# Reading the interface of a minibinder for a DNA glycosylase

The target, a TDG/mug DNA glycosylase family protein from Micrococcales: MSGLRGYQSFEEWMGTRVLSLIDVWPEHPRAAIVGINPSPGSVAAGHYFQGPLGRRQLGRIADALGWDVPDTGFFEEAGLAQGVGFTDIVKRPTPREVGVSAAELAHGRAVLATKLASRHVRLVIAVYRQPVAALLGAEGSPGLQPTRTSWGAQVFRLPGPFEVPARADEVMRGLVGLVEG

The starting binder, 64 residues long: RRRYRRDEEERERLIEIIRRQAQRYERLGAFTPREMREFNRAVDELAERFGNDDLDEHFIPFEQ

A model of the two together, with the target as the first chain:
Amino acid sequence: MSGLRGYQSFEEWMGTRVLSLIDVWPEHPRAAIVGINPSPGSVAAGHYFQGPLGRRQLGRIADALGWDVPDTGFFEEAGLAQGVGFTDIVKRPTPREVGVSAAELAHGRAVLATKLASRHVRLVIAVYRQPVAALLGAEGSPGLQPTRTSWGAQVFRLPGPFEVPARADEVMRGLVGLVEG
Amino acid sequence: RRRYRRDEEERERLIEIIRRQAQRYERLGAFTPREMREFNRAVDELAERFGNDDLDEHFIPFEQ
């Protein structure tokens, strides 16, 4: 019995031990949801994307893909059931992305690419622009990116949480086409 | 001109509401169900009235 909640794990991050969220992987991942880094609130809950904007963004995925998300609002079991993993660029929690240094992003980019490639992930669902930049070298635009990762994966960027709803819905229909194809 | 100023002021009001709620989340580590509903209502209103993808890129970079 570890005393840890949910997916909490002590991680070695660039020489420092931090309490974070362990990567969540299905046995044969076909896709991965990638965020920037966990918030302190998400780590405390032991689950990915538990802050207000995170829940909003993941709710869009769940709604579009028909996930059965429990009343808790925890996404991981629904994602796993559909072959979808969860990870971040940076494992050190901060309240805001501004707390993540350039060095941390550079380190995290290399680690992220390695873990996705080694698992043969064919679709990356980037929750924000930063994972797109990490994998493709540019922030892109909402929707399917015109270039692929170095190992051939497609990258889909979610619409921003403040995007006009009709436009956000249009973008999310693109995700459905990618998963069903 | 006066309509433009009122629209800008209203946009800034909604943004400040959302920013304050995000700051409360940072301090508390969680929202109650009521606070979550209030946050979502403010975000929905901003998105409906003033939304575009560029707004979130520069503006409220909190929590994953």

The site on the target includes a helix bearing P52, L53, R55 and R56, with R96, Y128 and F162 on surrounding loops. The binder meets it with two helices, the loop between them and a long tail.

All structures here are computed, and calculation rather than experiment decides whether a substitution strengthens binding, weakens it or leaves it alone. Each round is compared with the template, the best design so far.

## 1. F62L

In the binder's tail, F62 rests against target L53 and R96. What happens when it becomes leucine?

The design ranks about the same, and the template stays. L62 touches target Y128 instead, while binder E26 and E63 lose their packing on target R96 and P52, respectively. The ring appears dispensable in this setting.

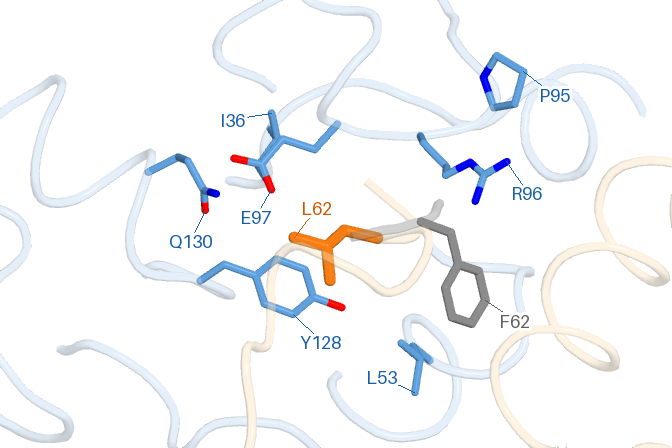
F62L near target L53, R96 and Y128, with the old side chain gray, the new one orange and target residues blue. Only one of the repeated predictions is pictured each time, with dashes for its possible hydrogen bonds; a bond that most other predictions lack is treated as absent in the text.

## 2. L46H

L46, on the binder's second helix, lies against target F162. How does histidine fare there?

Predicted affinity is far lower, and no reliable pose emerges. A polar ring may disturb hydrophobic packing, either within the binder or against the target.

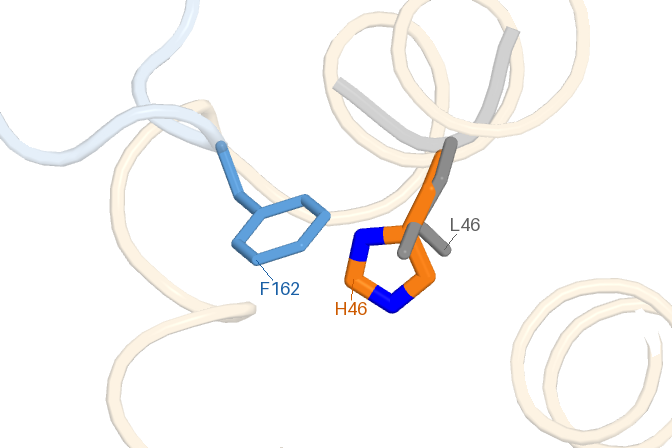
L46H laid onto the earlier design's pose, beside target F162.

## 3. D44A

D44, on the same binder helix, forms a salt bridge with target R56. What does alanine do?

It ranks far lower, and the binder cannot be placed with confidence. Alanine has no charge to offer the arginine, which suggests that the salt bridge helps anchor this helix.

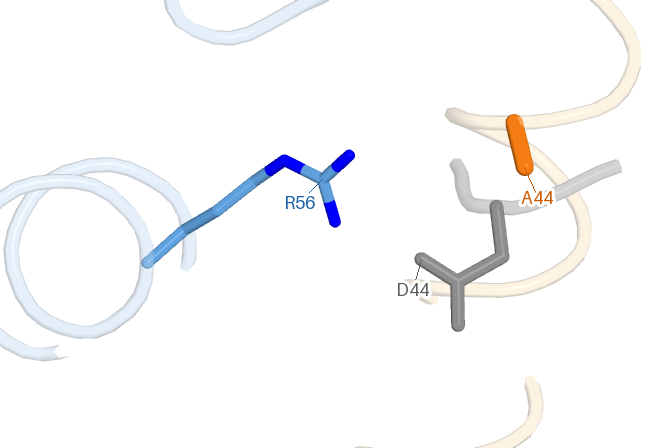
D44A with target R56.

## 4. Y25N+G51A

Y25, on the binder's first helix, covers target G51 and P52. The binder's own G51, in the tail, grazes target F162 and V164. What follows from asparagine and alanine?

The pair ranks far lower, with no dependable pose. Asparagine offers less nonpolar surface, and alanine may restrict a turn, but their effects cannot be separated.

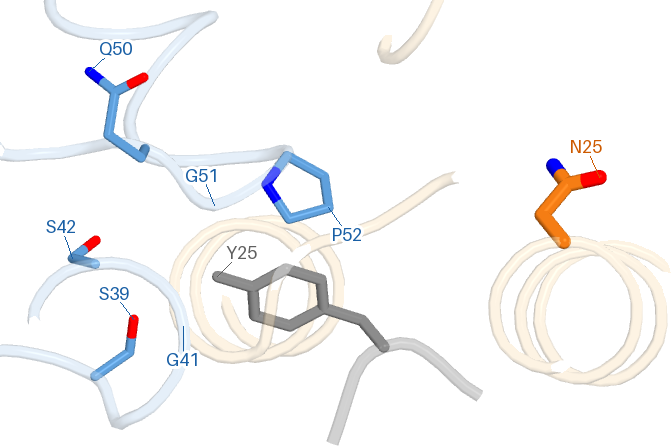
Y25N laid onto the earlier design's pose, near target Q50, G51 and P52.

## 5. P61G

P61, in the binder's tail, only brushes target R96. How does glycine compare?

Predicted affinity is higher, and P61G enters the template. G61 lightly touches target R96 and E97. Elsewhere, binder N40 gains a hydrogen bond to target R56, while binder I18 and E63 lose packing contacts. A more flexible tail may let the whole binder settle better.

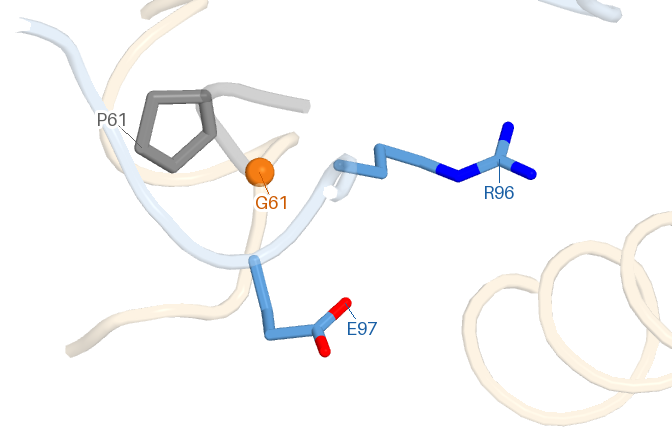
P61G beside target R96 and E97.

## 6. Y25I

Binder Y25 now hydrogen-bonds to the backbone of target Q50, besides covering target G51 and P52. What does isoleucine change?

The design ranks higher and becomes the template. I25 touches target P52 and the pose shifts: binder F31 moves from target P52 to D71, while binder F62 gains packing on P52 and a backbone hydrogen bond with target L53. Binder L46 leaves target F162, and binder E57 loses its salt bridge. The smaller hydrophobic side chain probably permits a better overall fit.

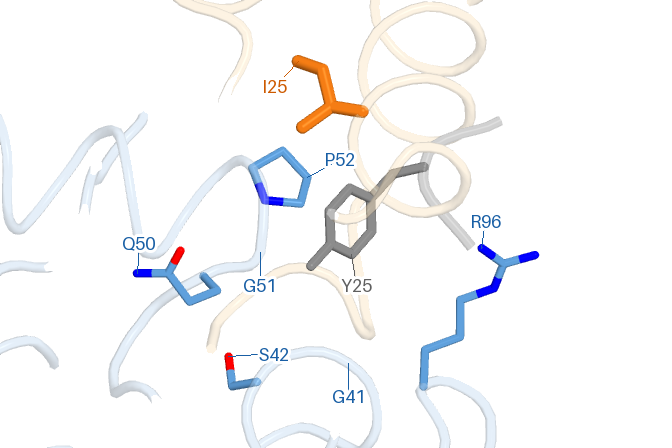
Y25I near target Q50, G51 and P52.

## 7. F39W

F39, on the binder's second helix, sits on target P52 and L53. What is the effect of tryptophan?

Predicted affinity is lower. W39 keeps both contacts and also reaches target R56, but binder F31 leaves target D71 and binder Q64 leaves target F49. The larger ring may push other parts of the interface out of place.

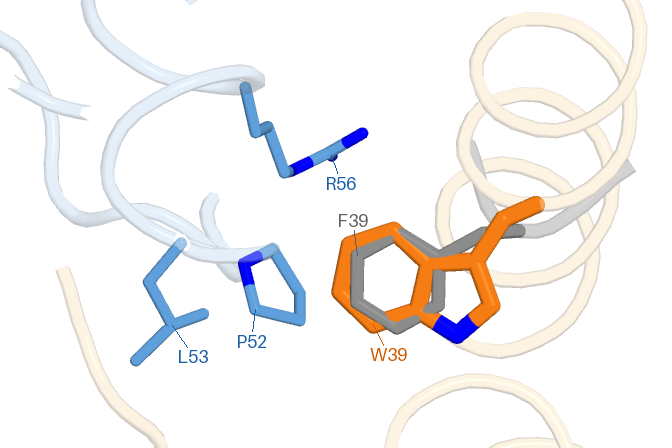
F39W with target P52, L53 and R56.

## 8. D44E+F62Y

Binder D44 pairs with target R56 and touches P165. Binder F62 lies against target P52, L53 and R96, with a backbone hydrogen bond to L53. Where do glutamate and tyrosine leave the design?

It ranks far lower. E44 keeps the salt bridge but loses P165, Y62 retains only R96, and binder N40 loses its hydrogen bond to R56. Either the longer acid or the added hydroxyl could upset a close fit.

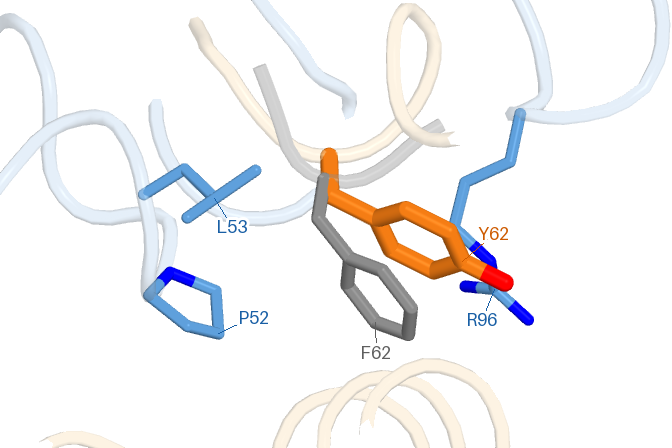
F62Y with target P52, L53 and R96.

## 9. E26L

E26, on the binder's first helix, makes a salt bridge with target R96. What if leucine takes its place?

The variant ranks lower. L26 turns to target P52, while binder F62 loses both P52 and its backbone bond to target L53. Binder E63 trades packing on target Y128 for contacts with S39. Leucine may compete with the tail for the proline.

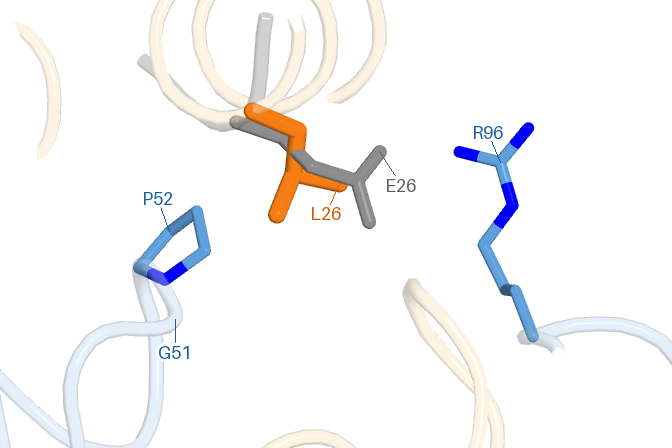
E26L near target G51, P52 and R96.

## 10. G29L

G29, in the loop between the binder's helices, makes only slight contact with target R55. How does leucine do here?

Predicted affinity is lower. L29 finds no lasting partner, although binder N40 gains packing on target R56. The contacts do not explain the drop; perhaps the turn needs glycine's backbone freedom.

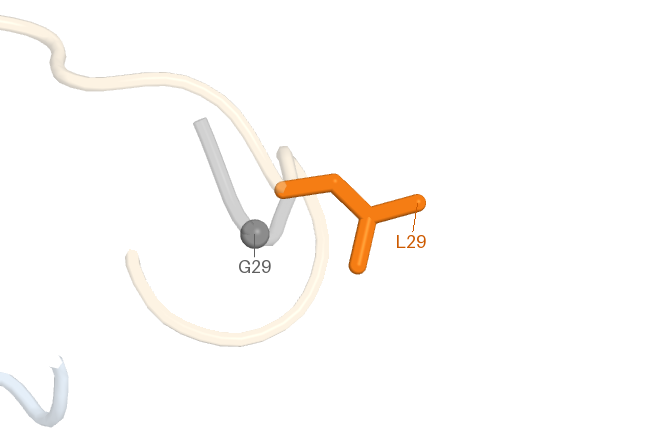
G29L, with no target residue close enough to be drawn.

## 11. I25V+E63T

Binder I25 touches target P52. In the tail, binder E63 makes backbone hydrogen bonds with target G54 and Y128 and leans on the latter. What comes of valine and threonine?

Together they rank far lower. Neither holds a steady target contact, the pose shifts, and binder D53 ends up near the like charge of target E163. Both side chains are shorter and may fall short of their partners, but neither substitution is tested alone.

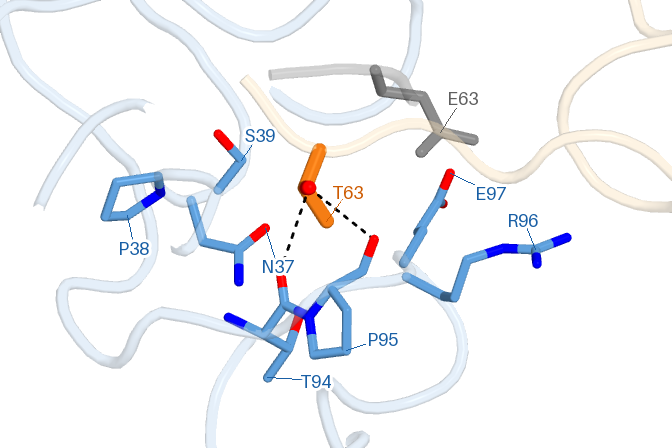
E63T near target N37, S39, R96 and E97.

## 12. V43I+A47V

On the binder's second helix, V43 meets target R56 and F162, while A47 skims target residues F162 to P165. What happens with isoleucine and valine?

Predicted affinity is higher, and both join the template. I43 keeps the same partners, and V47 packs against target F162 and V164. Binder I60 gains contact with target R96 as binder E26 and F62 lose theirs. The added nonpolar bulk plausibly fills space around F162, though each substitution's share is unknown.

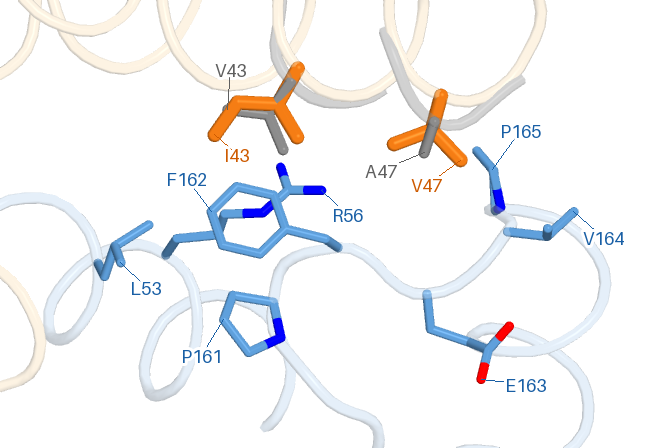
V43I+A47V with target R56, F162, V164 and P165.

## 13. L55K+D56E

In the binder's tail, L55 rests on target F162 and D56 hardly reaches it. How do lysine and glutamate compare?

The design ranks far lower. E56 now touches F162, but K55 has no stable contact, and binder F62 loses its backbone bond to target L53. Replacing a hydrophobic partner of F162 with a charge is a plausible cause, though D56E may contribute.

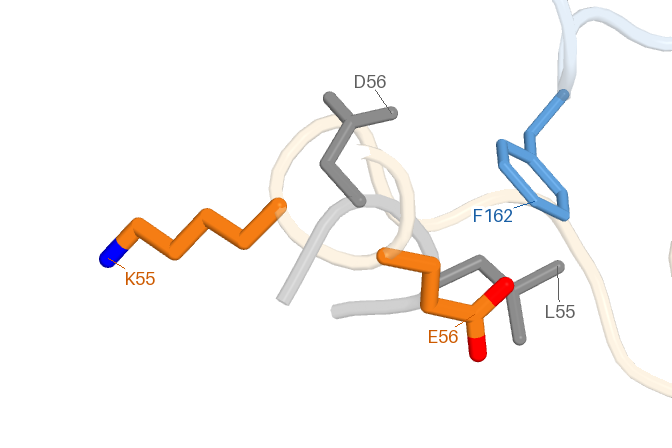
L55K+D56E beside target F162.

## 14. F31L+F62W

Binder F31, between the helices, lies along target D71, T72 and G73. Binder F62 touches target P52 and L53 and bonds to the backbone of L53 and G54. What do leucine and tryptophan bring?

They lower predicted affinity. L31 only grazes target R55 and D71, whereas W62 keeps the old contacts and adds target R96, which binder I60 loses. The lost packing at position 31 looks the likelier cause, but the pair cannot settle that.

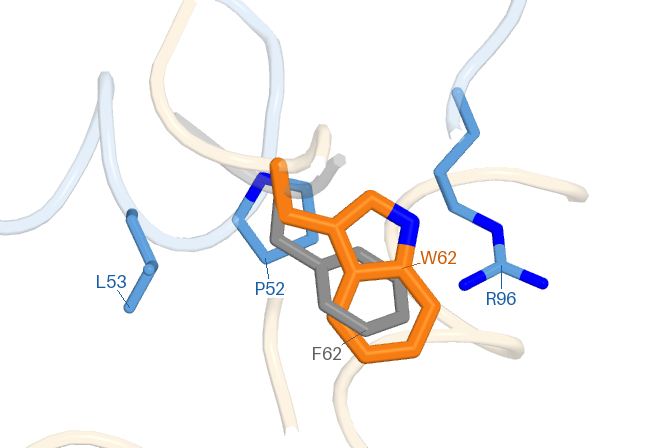
F62W with target P52, L53 and R96.

## 15. I25Y

Binder I25 still sits on target P52. What does restoring tyrosine do in the present template?

The design ranks lower. Y25 contacts target Q50, G51, P52 and R55, hydrogen-bonding to Q50 and R55. However, binder M36 and F62 lose P52, and F62 loses its backbone bond to target L53. As in round 6, tyrosine seems to make its contacts at its neighbors' expense.

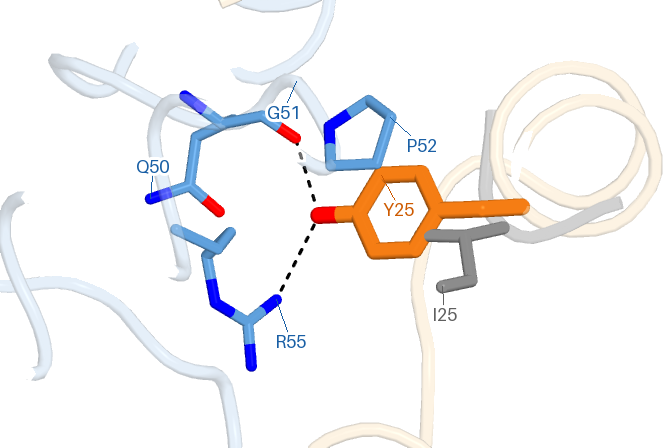
I25Y with target Q50, G51, P52 and R55.

## 16. A22F+D56W

A22, on the binder's first helix, touches target P52, and binder D56 brushes target F162. What is the result of two aromatic replacements?

Predicted affinity is lower. F22 reaches target P52 and L53, and W56 reaches L53 and F162. Binder M36, N40 and I60 all lose packing, so one or both rings may crowd the existing interface.

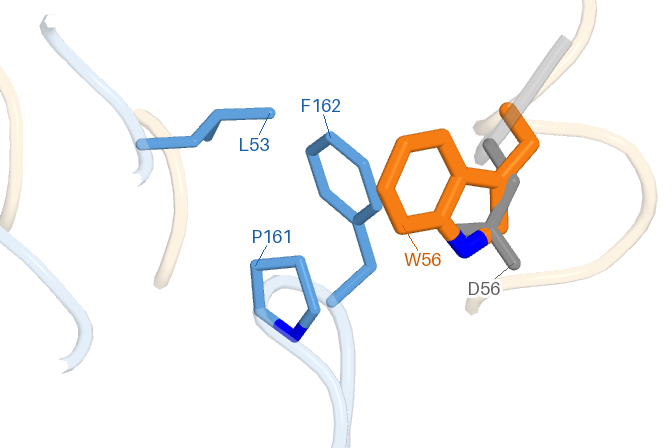
D56W with target L53, P161 and F162.

## 17. L55I

Binder L55 lies against target F162. How does its isomer, isoleucine, fare?

The ranking is essentially unchanged, and the template keeps leucine. I55 touches the same ring, suggesting that either hydrophobic shape serves.

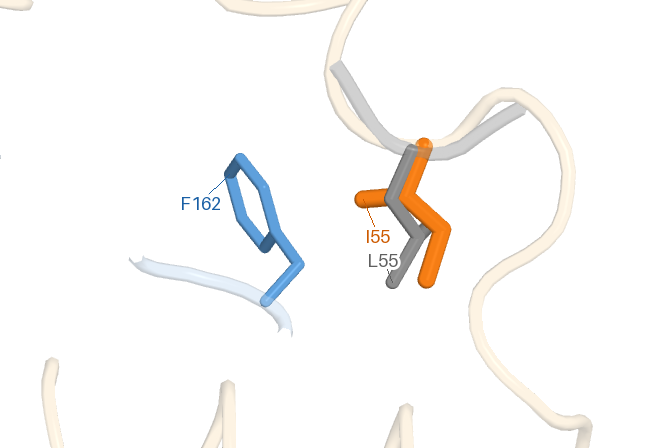
L55I beside target F162.

## 18. Q64Y

The binder's C-terminal Q64 touches target N37, P38 and F49, with backbone hydrogen bonds to S42 and Q50. What happens with tyrosine?

Predicted affinity stays about level, so glutamine remains. Y64 packs against target L53, G54, Q57 and V127, and its backbone bonds to target S39, S42 and G51. Binder E63 gains contacts while binder M36, F39 and N40 lose some, so the changes may cancel.

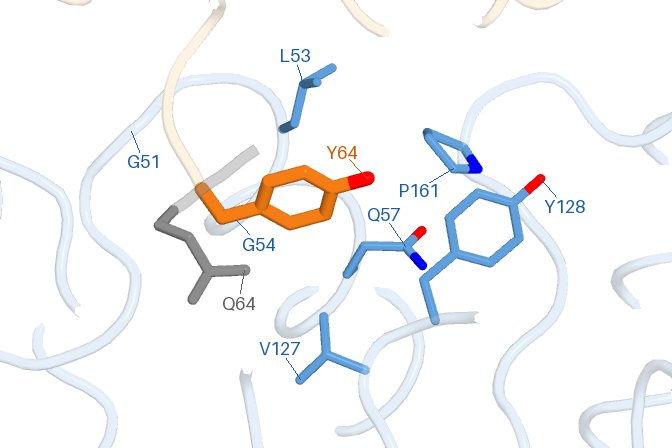
Q64Y near target L53, G54, Q57 and V127.

## What this target wants

The best design carries Y25I+V43I+A47V+P61G. It ranks far higher than the start, and its interface is predicted with confidence.

Its sequence: RRRYRRDEEERERLIEIIRRQAQRIERLGAFTPREMREFNRAIDELVERFGNDDLDEHFIGFEQ

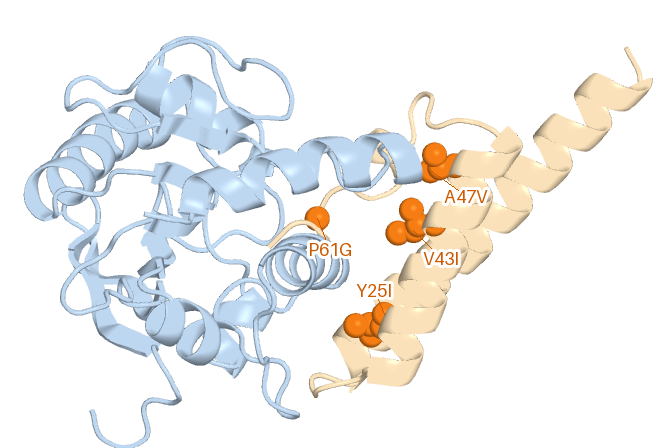
The whole final complex, with the target pale blue, the binder pale orange and side chains that differ from the start as orange spheres.

The predictions favor closely fitted hydrophobic side chains on two patches. Around target P52 and L53, these are binder A22, I25, M36, F39 and F62, with isoleucine preferred to tyrosine at 25 and phenylalanine to tryptophan at 39. Around target F162, they are binder I43 and V47, favored as a pair, along with F59 and either leucine or isoleucine at 55.

Between the patches, the predictions favor aspartate at binder position 44 to pair with target R56, supported by binder N40. Binder F31 extends the modelled interface to target D71 through G73. In the binder's tail, glycine is preferred to proline at 61, and positions 62 to 64 supply backbone hydrogen bonds.

The single substitutions to avoid include L46H, D44A, E26L and G29L. A charge at binder position 55, shorter side chains at 25, 31 or 63, and rings at 22 or 56 are also suspect, though seen only in pairs. Added contacts are no guarantee of higher predicted affinity, since larger side chains here often gain them while other binder residues lose theirs.